# Designing a minibinder against a tick phosphatidylethanolamine binding protein

The target is phosphatidylethanolamine binding protein from Ixodidae: MGSPFEEQHVIPDVIDEVPPHTLRDGFLEERLQRSRRYSAVGAPTAACTEATRAGLSSIRTICVFCRAHPDAPSRENPRYREWHHWLVVNVPGTTVANGEILSEYIGACPPRGTGLHRYVIVVYKQPERLTCDEKRLTAHSGERRCNFKIRDFAKKYHLGAPVSANFYLAEYDEHVPKIYDQLSGD

The starting minibinder is: SNEARVGIMKWVLIELLGIAYKDVLLLSRDELLKAYEYHEGGDADAGKAYAEKKIAEKKRAMQ

Every structure and every effect on binding described here comes from computation, not from an experiment.

## The first helix, from target Trp83 to Arg112

The first trial makes three mutations in the starting binder, our initial template: Ile8 to Met, Glu15 to Arg and Leu16 to Ala. Ile8 touches target Pro73 and Thr114, Glu15 lies against target Trp83, Tyr180 and Leu183, and Leu16 meets target Tyr80 and Cys146. Together, the mutations shift predicted binding unfavorably.

Arg15 hydrogen-bonds to target His85 and the Cys109 backbone, but the mutated positions let go of Thr114, Leu183 and Cys146. Lost nonpolar contact may outweigh the new bonds, though no single mutation can be blamed.

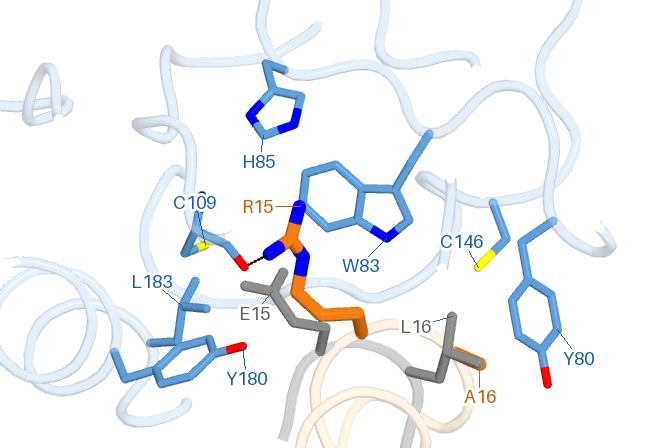
Glu15 to Arg and Leu16 to Ala, with old side chains in gray, new ones in orange, and target residues including Tyr80, Trp83 and His85 in blue. Only one of the repeated predictions is pictured each time, with dashes for its possible hydrogen bonds; only those that persist from model to model count as bonds in the text.

Next, binder Gly7, which only grazes target Pro111 and Arg112, changes to Ser. Predicted affinity goes down. Serine touches both residues and hydrogen-bonds to the Arg112 backbone, while binder Glu3 leaves target Gly113. These contacts do not clearly explain the drop.

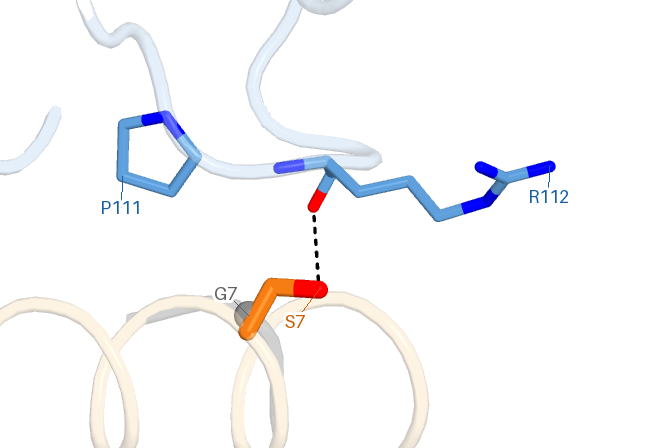
Gly7 to Ser beside target Pro111 and Arg112.

Glu3 to Leu, Ala4 to Trp and Ile14 to Val come together. Glu3 forms a salt bridge with target Arg112, Ala4 skims the same loop, and Ile14 rests against target Tyr180 and Leu183. The combination is predicted to strongly disfavor binding. Leu3 and Trp4 both touch the loop and Val14 keeps its partners, but the salt bridge is gone. Leaving Arg112 without an acid is a plausible cause, though the trial does not isolate it.

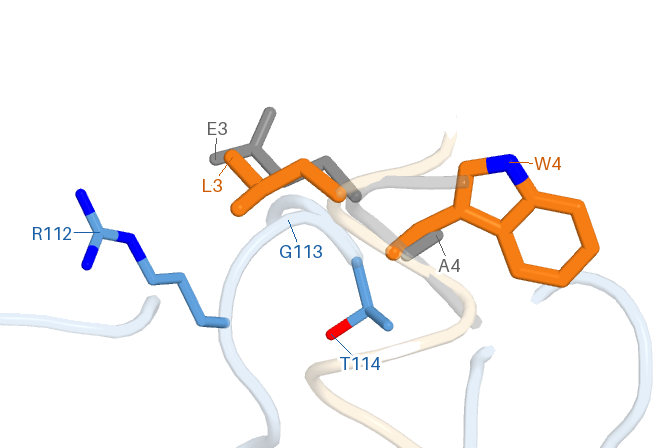
Glu3 to Leu and Ala4 to Trp along target Arg112, Gly113 and Thr114.

Lys10 to Glu reverses the charge of a binder residue that has no lasting contact with the target. With it, the binder is expected to grip better, and this becomes the template. Glu10 takes over the salt bridge to target Arg112 from Glu3, and binder Tyr36 gains a hydrogen bond to target Arg79. The likely benefit is that a positive charge near Arg112 gives way to a complementary negative one.

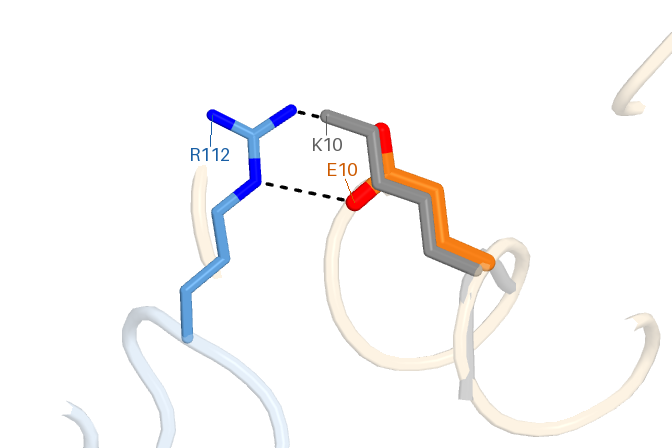
Lys10 to Glu with target Arg112.

## Around target Tyr80, Tyr180 and Pro73

In the binder's third helix, His39 both touches and hydrogen-bonds to target Tyr80. Placing His39 to Phe in the template moves computed binding in an unfavorable direction. Phenylalanine still meets Tyr80 but lacks the ring nitrogens needed for that bond, which probably accounts for the cost. The link from binder Tyr36 to target Arg79 also disappears.

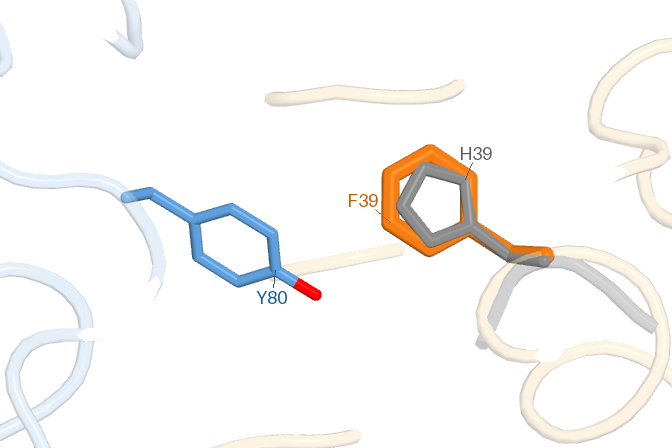
His39 to Phe next to target Tyr80.

Ile14 to Met alters a first-helix residue that leans on target Tyr180. The variant's predicted affinity falls. Met14 still reaches Tyr180, but nearby contacts rearrange: binder Ile8 loses target Pro111, and binder Leu16 loses target Cys146. A long, flexible chain may seat the helix less well than a compact, branched one.

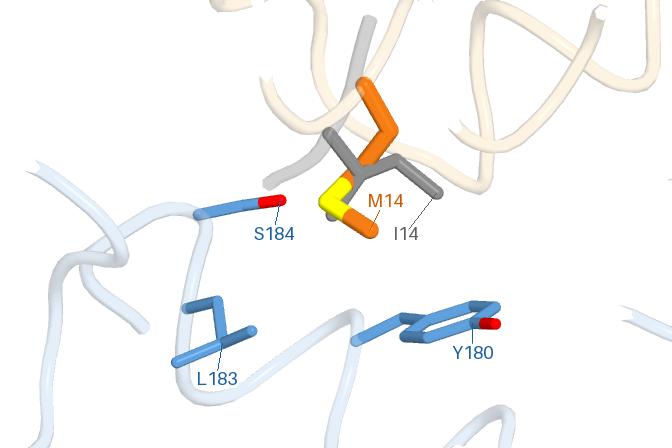
Ile14 to Met near target Tyr180, Leu183 and Ser184.

Binder Ile8 nestles among target Pro73, Pro111 and Thr114. Ile8 to Leu, which only moves a branch point, disfavors binding in the model. Leucine keeps the same neighbors, yet the binder's third helix loses some contacts with target Arg79 and Tyr80. Shape seems to matter here as well as hydrophobicity.

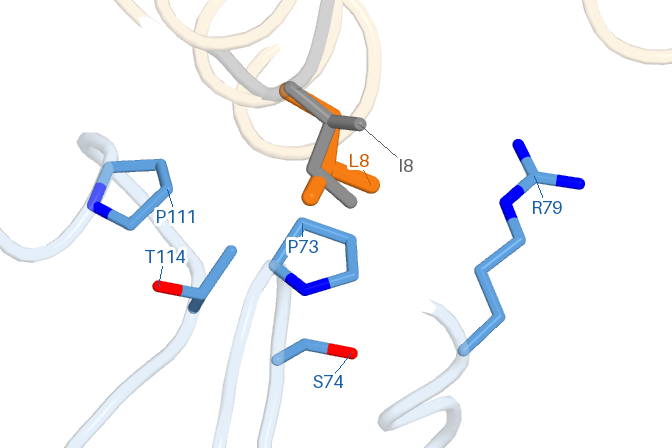
Ile8 to Leu among target Pro73, Pro111 and Thr114.

Glu40 to Val replaces a third-helix residue that makes a salt bridge with target Arg79 and a hydrogen bond to Tyr80. The binder's predicted grip stays about the same, and the template keeps Glu40. Valine makes neither bond and hardly reaches Arg79. Such polar pairs may gain little overall, since both partners must give up water to form them.

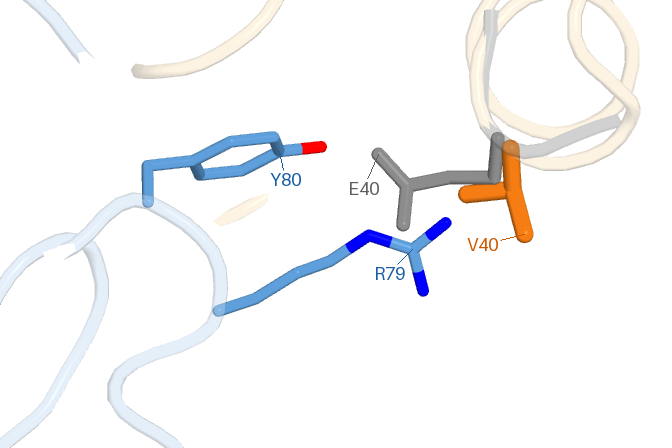
Glu40 to Val with target Arg79 and Tyr80.

## The second helix and the flanks of the first

Asp23 to Asn removes a charge from the binder's second helix, at a position with no stable target contact. Predicted affinity rises, and the mutation joins the template. Asn23 does not engage the target either, although binder Glu15 now touches target Cys109 and binder Tyr21 gains a backbone hydrogen bond to target Ser184. Any effect is presumably indirect.

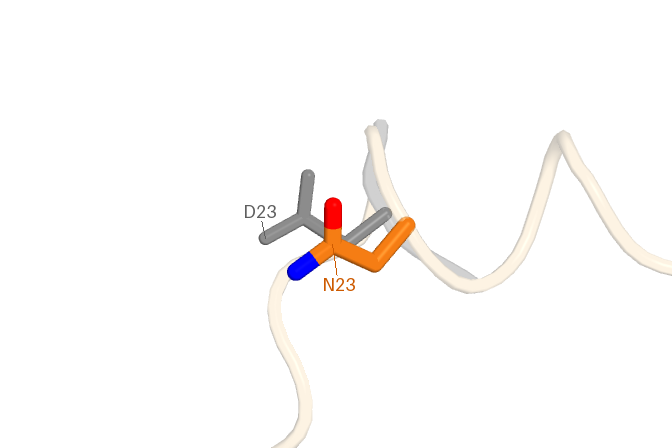
Asp23 to Asn, with no target residue close enough to draw.

Ile14 to Val is now tried alone, trimming the side chain that meets target Tyr180 and Leu183. Its computed influence on binding is neutral, and the template is unchanged. Valine touches both residues, so isoleucine's extra carbon appears dispensable. This suggests that the large loss in the earlier combination came from binder positions 3 or 4.

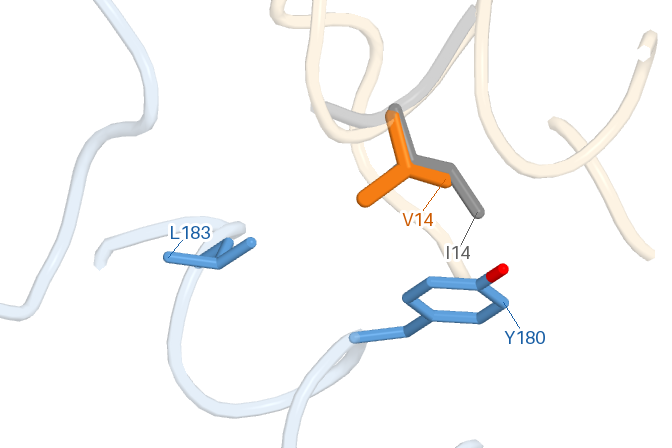
Ile14 to Val against target Tyr180 and Leu183.

Gly7 to Gln puts a long polar side chain where the binder brushes target Pro111 and Arg112. This binder is predicted to hold the target far less well. Gln7 lies against Arg112, and the salt bridge from binder Glu10 is lost. Glutamine probably disrupts a pairing worth more than the contact it adds.

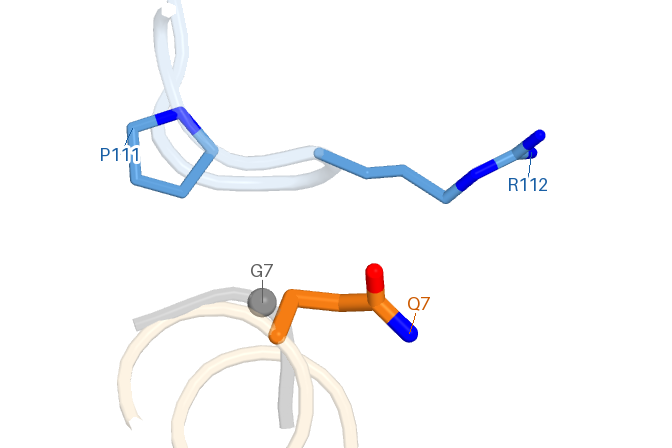
Gln replacing binder Gly7 near target Pro111 and Arg112.

On the second helix, binder Tyr21 rests on target Pro177 and Tyr180, with its backbone bonded to Ser184. Tyr21 to His leaves modelled binding about where it was and is not kept. Histidine preserves the ring contacts and trades the Ser184 bond for one to target Asp181, apparently an even exchange.

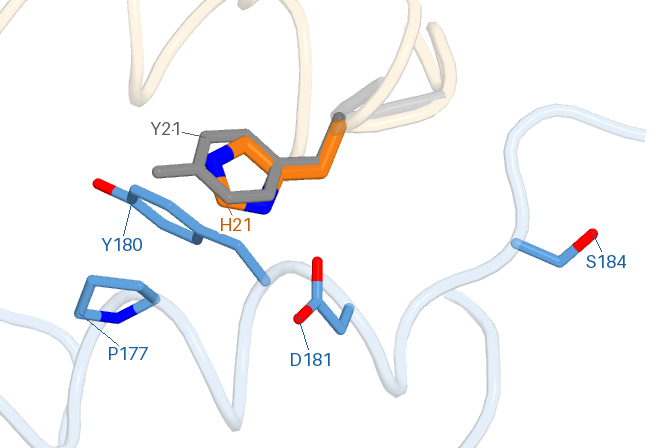
Tyr21 to His with target Pro177, Tyr180, Asp181 and Ser184.

Glu3 to Gln neutralizes a binder residue that by now only skims target Arg112 and Gly113. Expected affinity declines. Gln3 settles against Gly113, while among other shifts binder Glu15 loses target Cys109 and Tyr180. A negative charge near Arg112 may help even without a direct salt bridge.

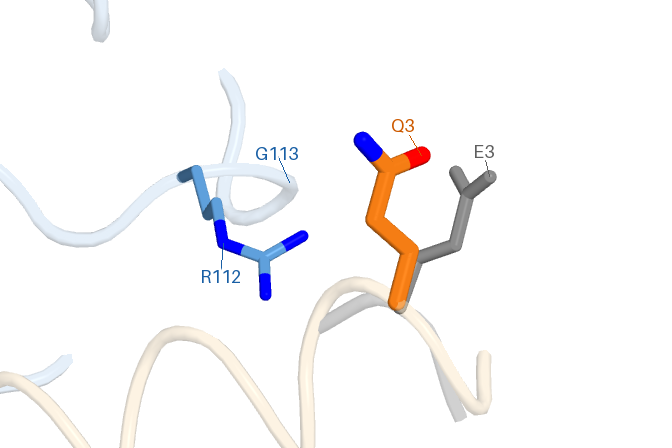
Glu3 to Gln beside target Arg112 and Gly113.

## The pocket at target Trp83 and its surroundings

Binder Leu16 sits against target Tyr80 and Cys146. Leu16 to His is computed to disfavor binding heavily. Histidine keeps both partners, but neighboring binder Glu15 loses target Cys109, Tyr180 and Leu183. A flat, polar ring likely fits this spot poorly and unsettles the adjacent packing.

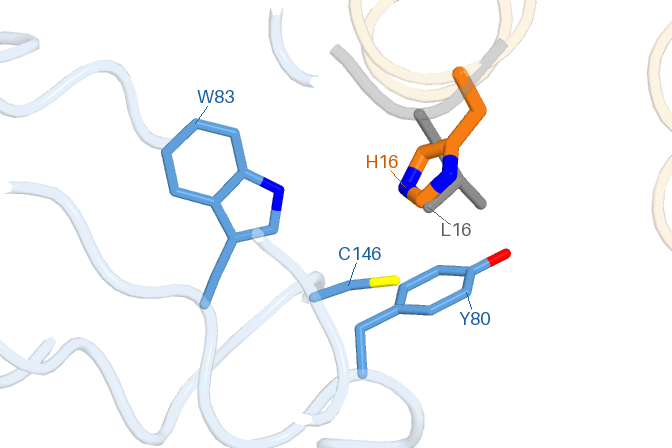
Leu16 to His among target Tyr80, Trp83 and Cys146.

The next trial combines Ile14 to Val, Glu15 to Met and Leu16 to Ile. Ile14 contacts target Tyr180 and Leu183, Glu15 shares those and also meets Trp83 and Cys109, and Leu16 touches target Tyr80 and Cys146. The set shifts predicted binding favorably, and all three mutations enter the template.

Met15 keeps glutamate's neighbors and adds a backbone hydrogen bond to target Trp83. Ile16 retains its partners, and Val14 keeps Tyr180. Replacing a charge with a flexible hydrophobic chain in this largely nonpolar pocket is a likely explanation. Val14 was neutral alone, but the contributions of Met15 and Ile16 cannot be separated.

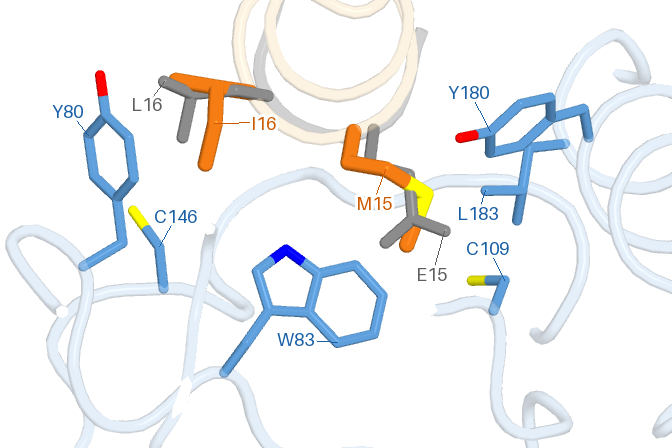
Glu15 to Met and Leu16 to Ile with target Tyr80, Trp83, Cys109, Cys146, Tyr180 and Leu183.

Gly7 to Tyr brings a large ring to the binder position that lightly touches target Pro111 and Arg112. The modelled grip is about the same, so glycine stays. Tyr7 lies along Arg112 and the Glu10 salt bridge survives, though binder Glu3 and Ala4 lose their contacts with that loop. Size alone therefore cannot explain the results with serine and glutamine.

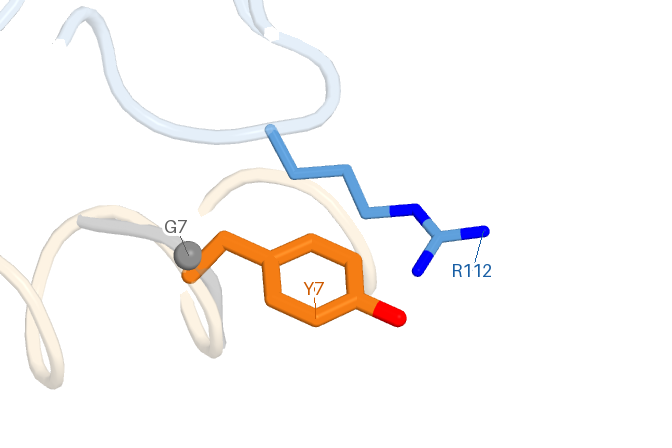
Gly7 to Tyr next to target Arg112.

Met15 to Phe changes the binder residue surrounded by target Trp83, Cys109, Tyr180 and Leu183. Predicted affinity drops sharply. Phenylalanine reaches the same residues, but the binder shifts position, losing both the backbone bond to Trp83 and Glu10's salt bridge to target Arg112. The pocket seems unable to take a rigid ring without displacing the helix.

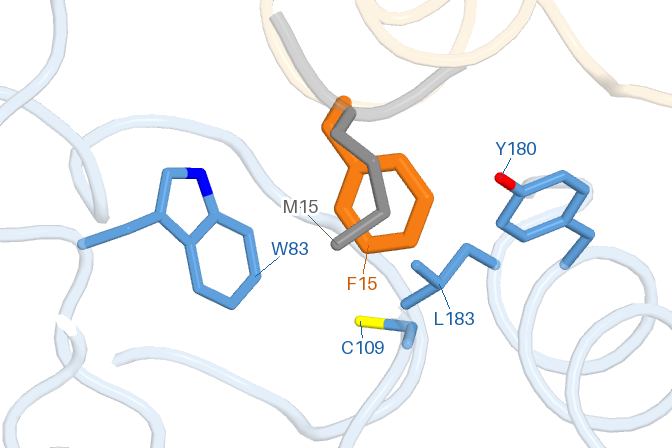
Met15 to Phe amid target Trp83, Cys109, Tyr180 and Leu183.

Binder Ala20, in the loop after the first helix, touches target Ser184. Ala20 to Ser has a neutral predicted effect on binding and is not adopted. Serine keeps that contact without adding a hydrogen bond of its own, so the hydroxyl appears to offer little.

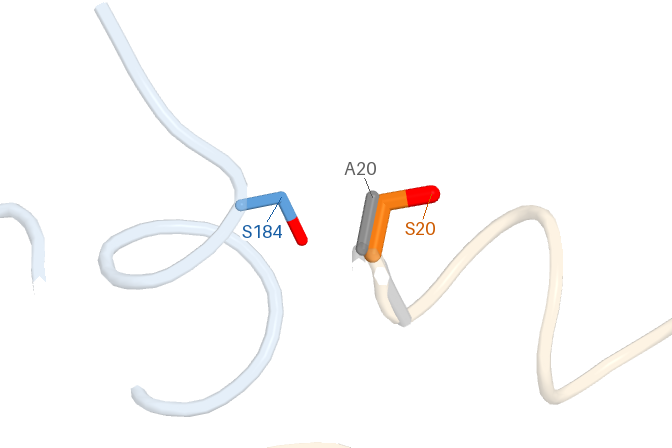
Ala20 to Ser beside target Ser184.

## The whole interface

The best design carries Lys10 to Glu, Ile14 to Val, Glu15 to Met, Leu16 to Ile and Asp23 to Asn. It is predicted to bind far better than the start, with a confidently modelled interface.

Its sequence is: SNEARVGIMEWVLVMILGIAYKNVLLLSRDELLKAYEYHEGGDADAGKAYAEKKIAEKKRAMQ

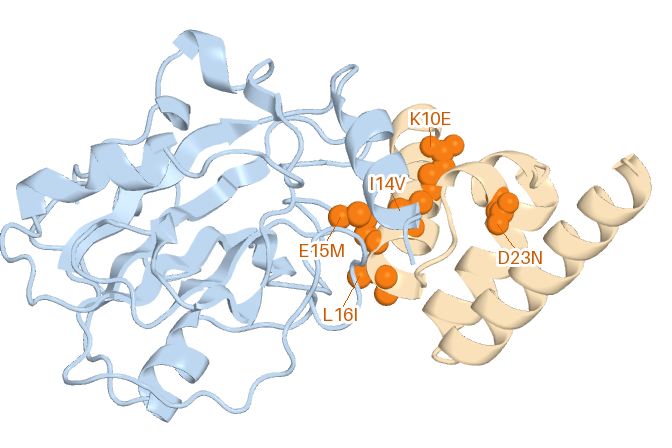
The final complex, with the target in pale blue, the binder in pale orange and side chains that differ from the start as orange spheres.

The predictions favor a binder whose first helix presents a closely fitted hydrophobic face. Trp11, never mutated here, anchors it among target Ala72, Pro73, Tyr80, Trp83, Pro111 and Tyr180. Around it, the favored binder residues are isoleucine at 8, valine or isoleucine at 14, and methionine at 15 together with isoleucine at 16.

At the edges, the predictions favor binder Glu10 paired with target Arg112, with Glu3 nearby, and binder His39 hydrogen-bonded to target Tyr80. Asparagine is preferred to aspartate at binder position 23, while positions 20, 21 and 40 tolerate the substitutions tried. The binder changes to avoid are phenylalanine at 15 or 39, histidine at 16, methionine at 14, leucine at 8, serine or glutamine at 7, and those that leave target Arg112 without an acidic partner.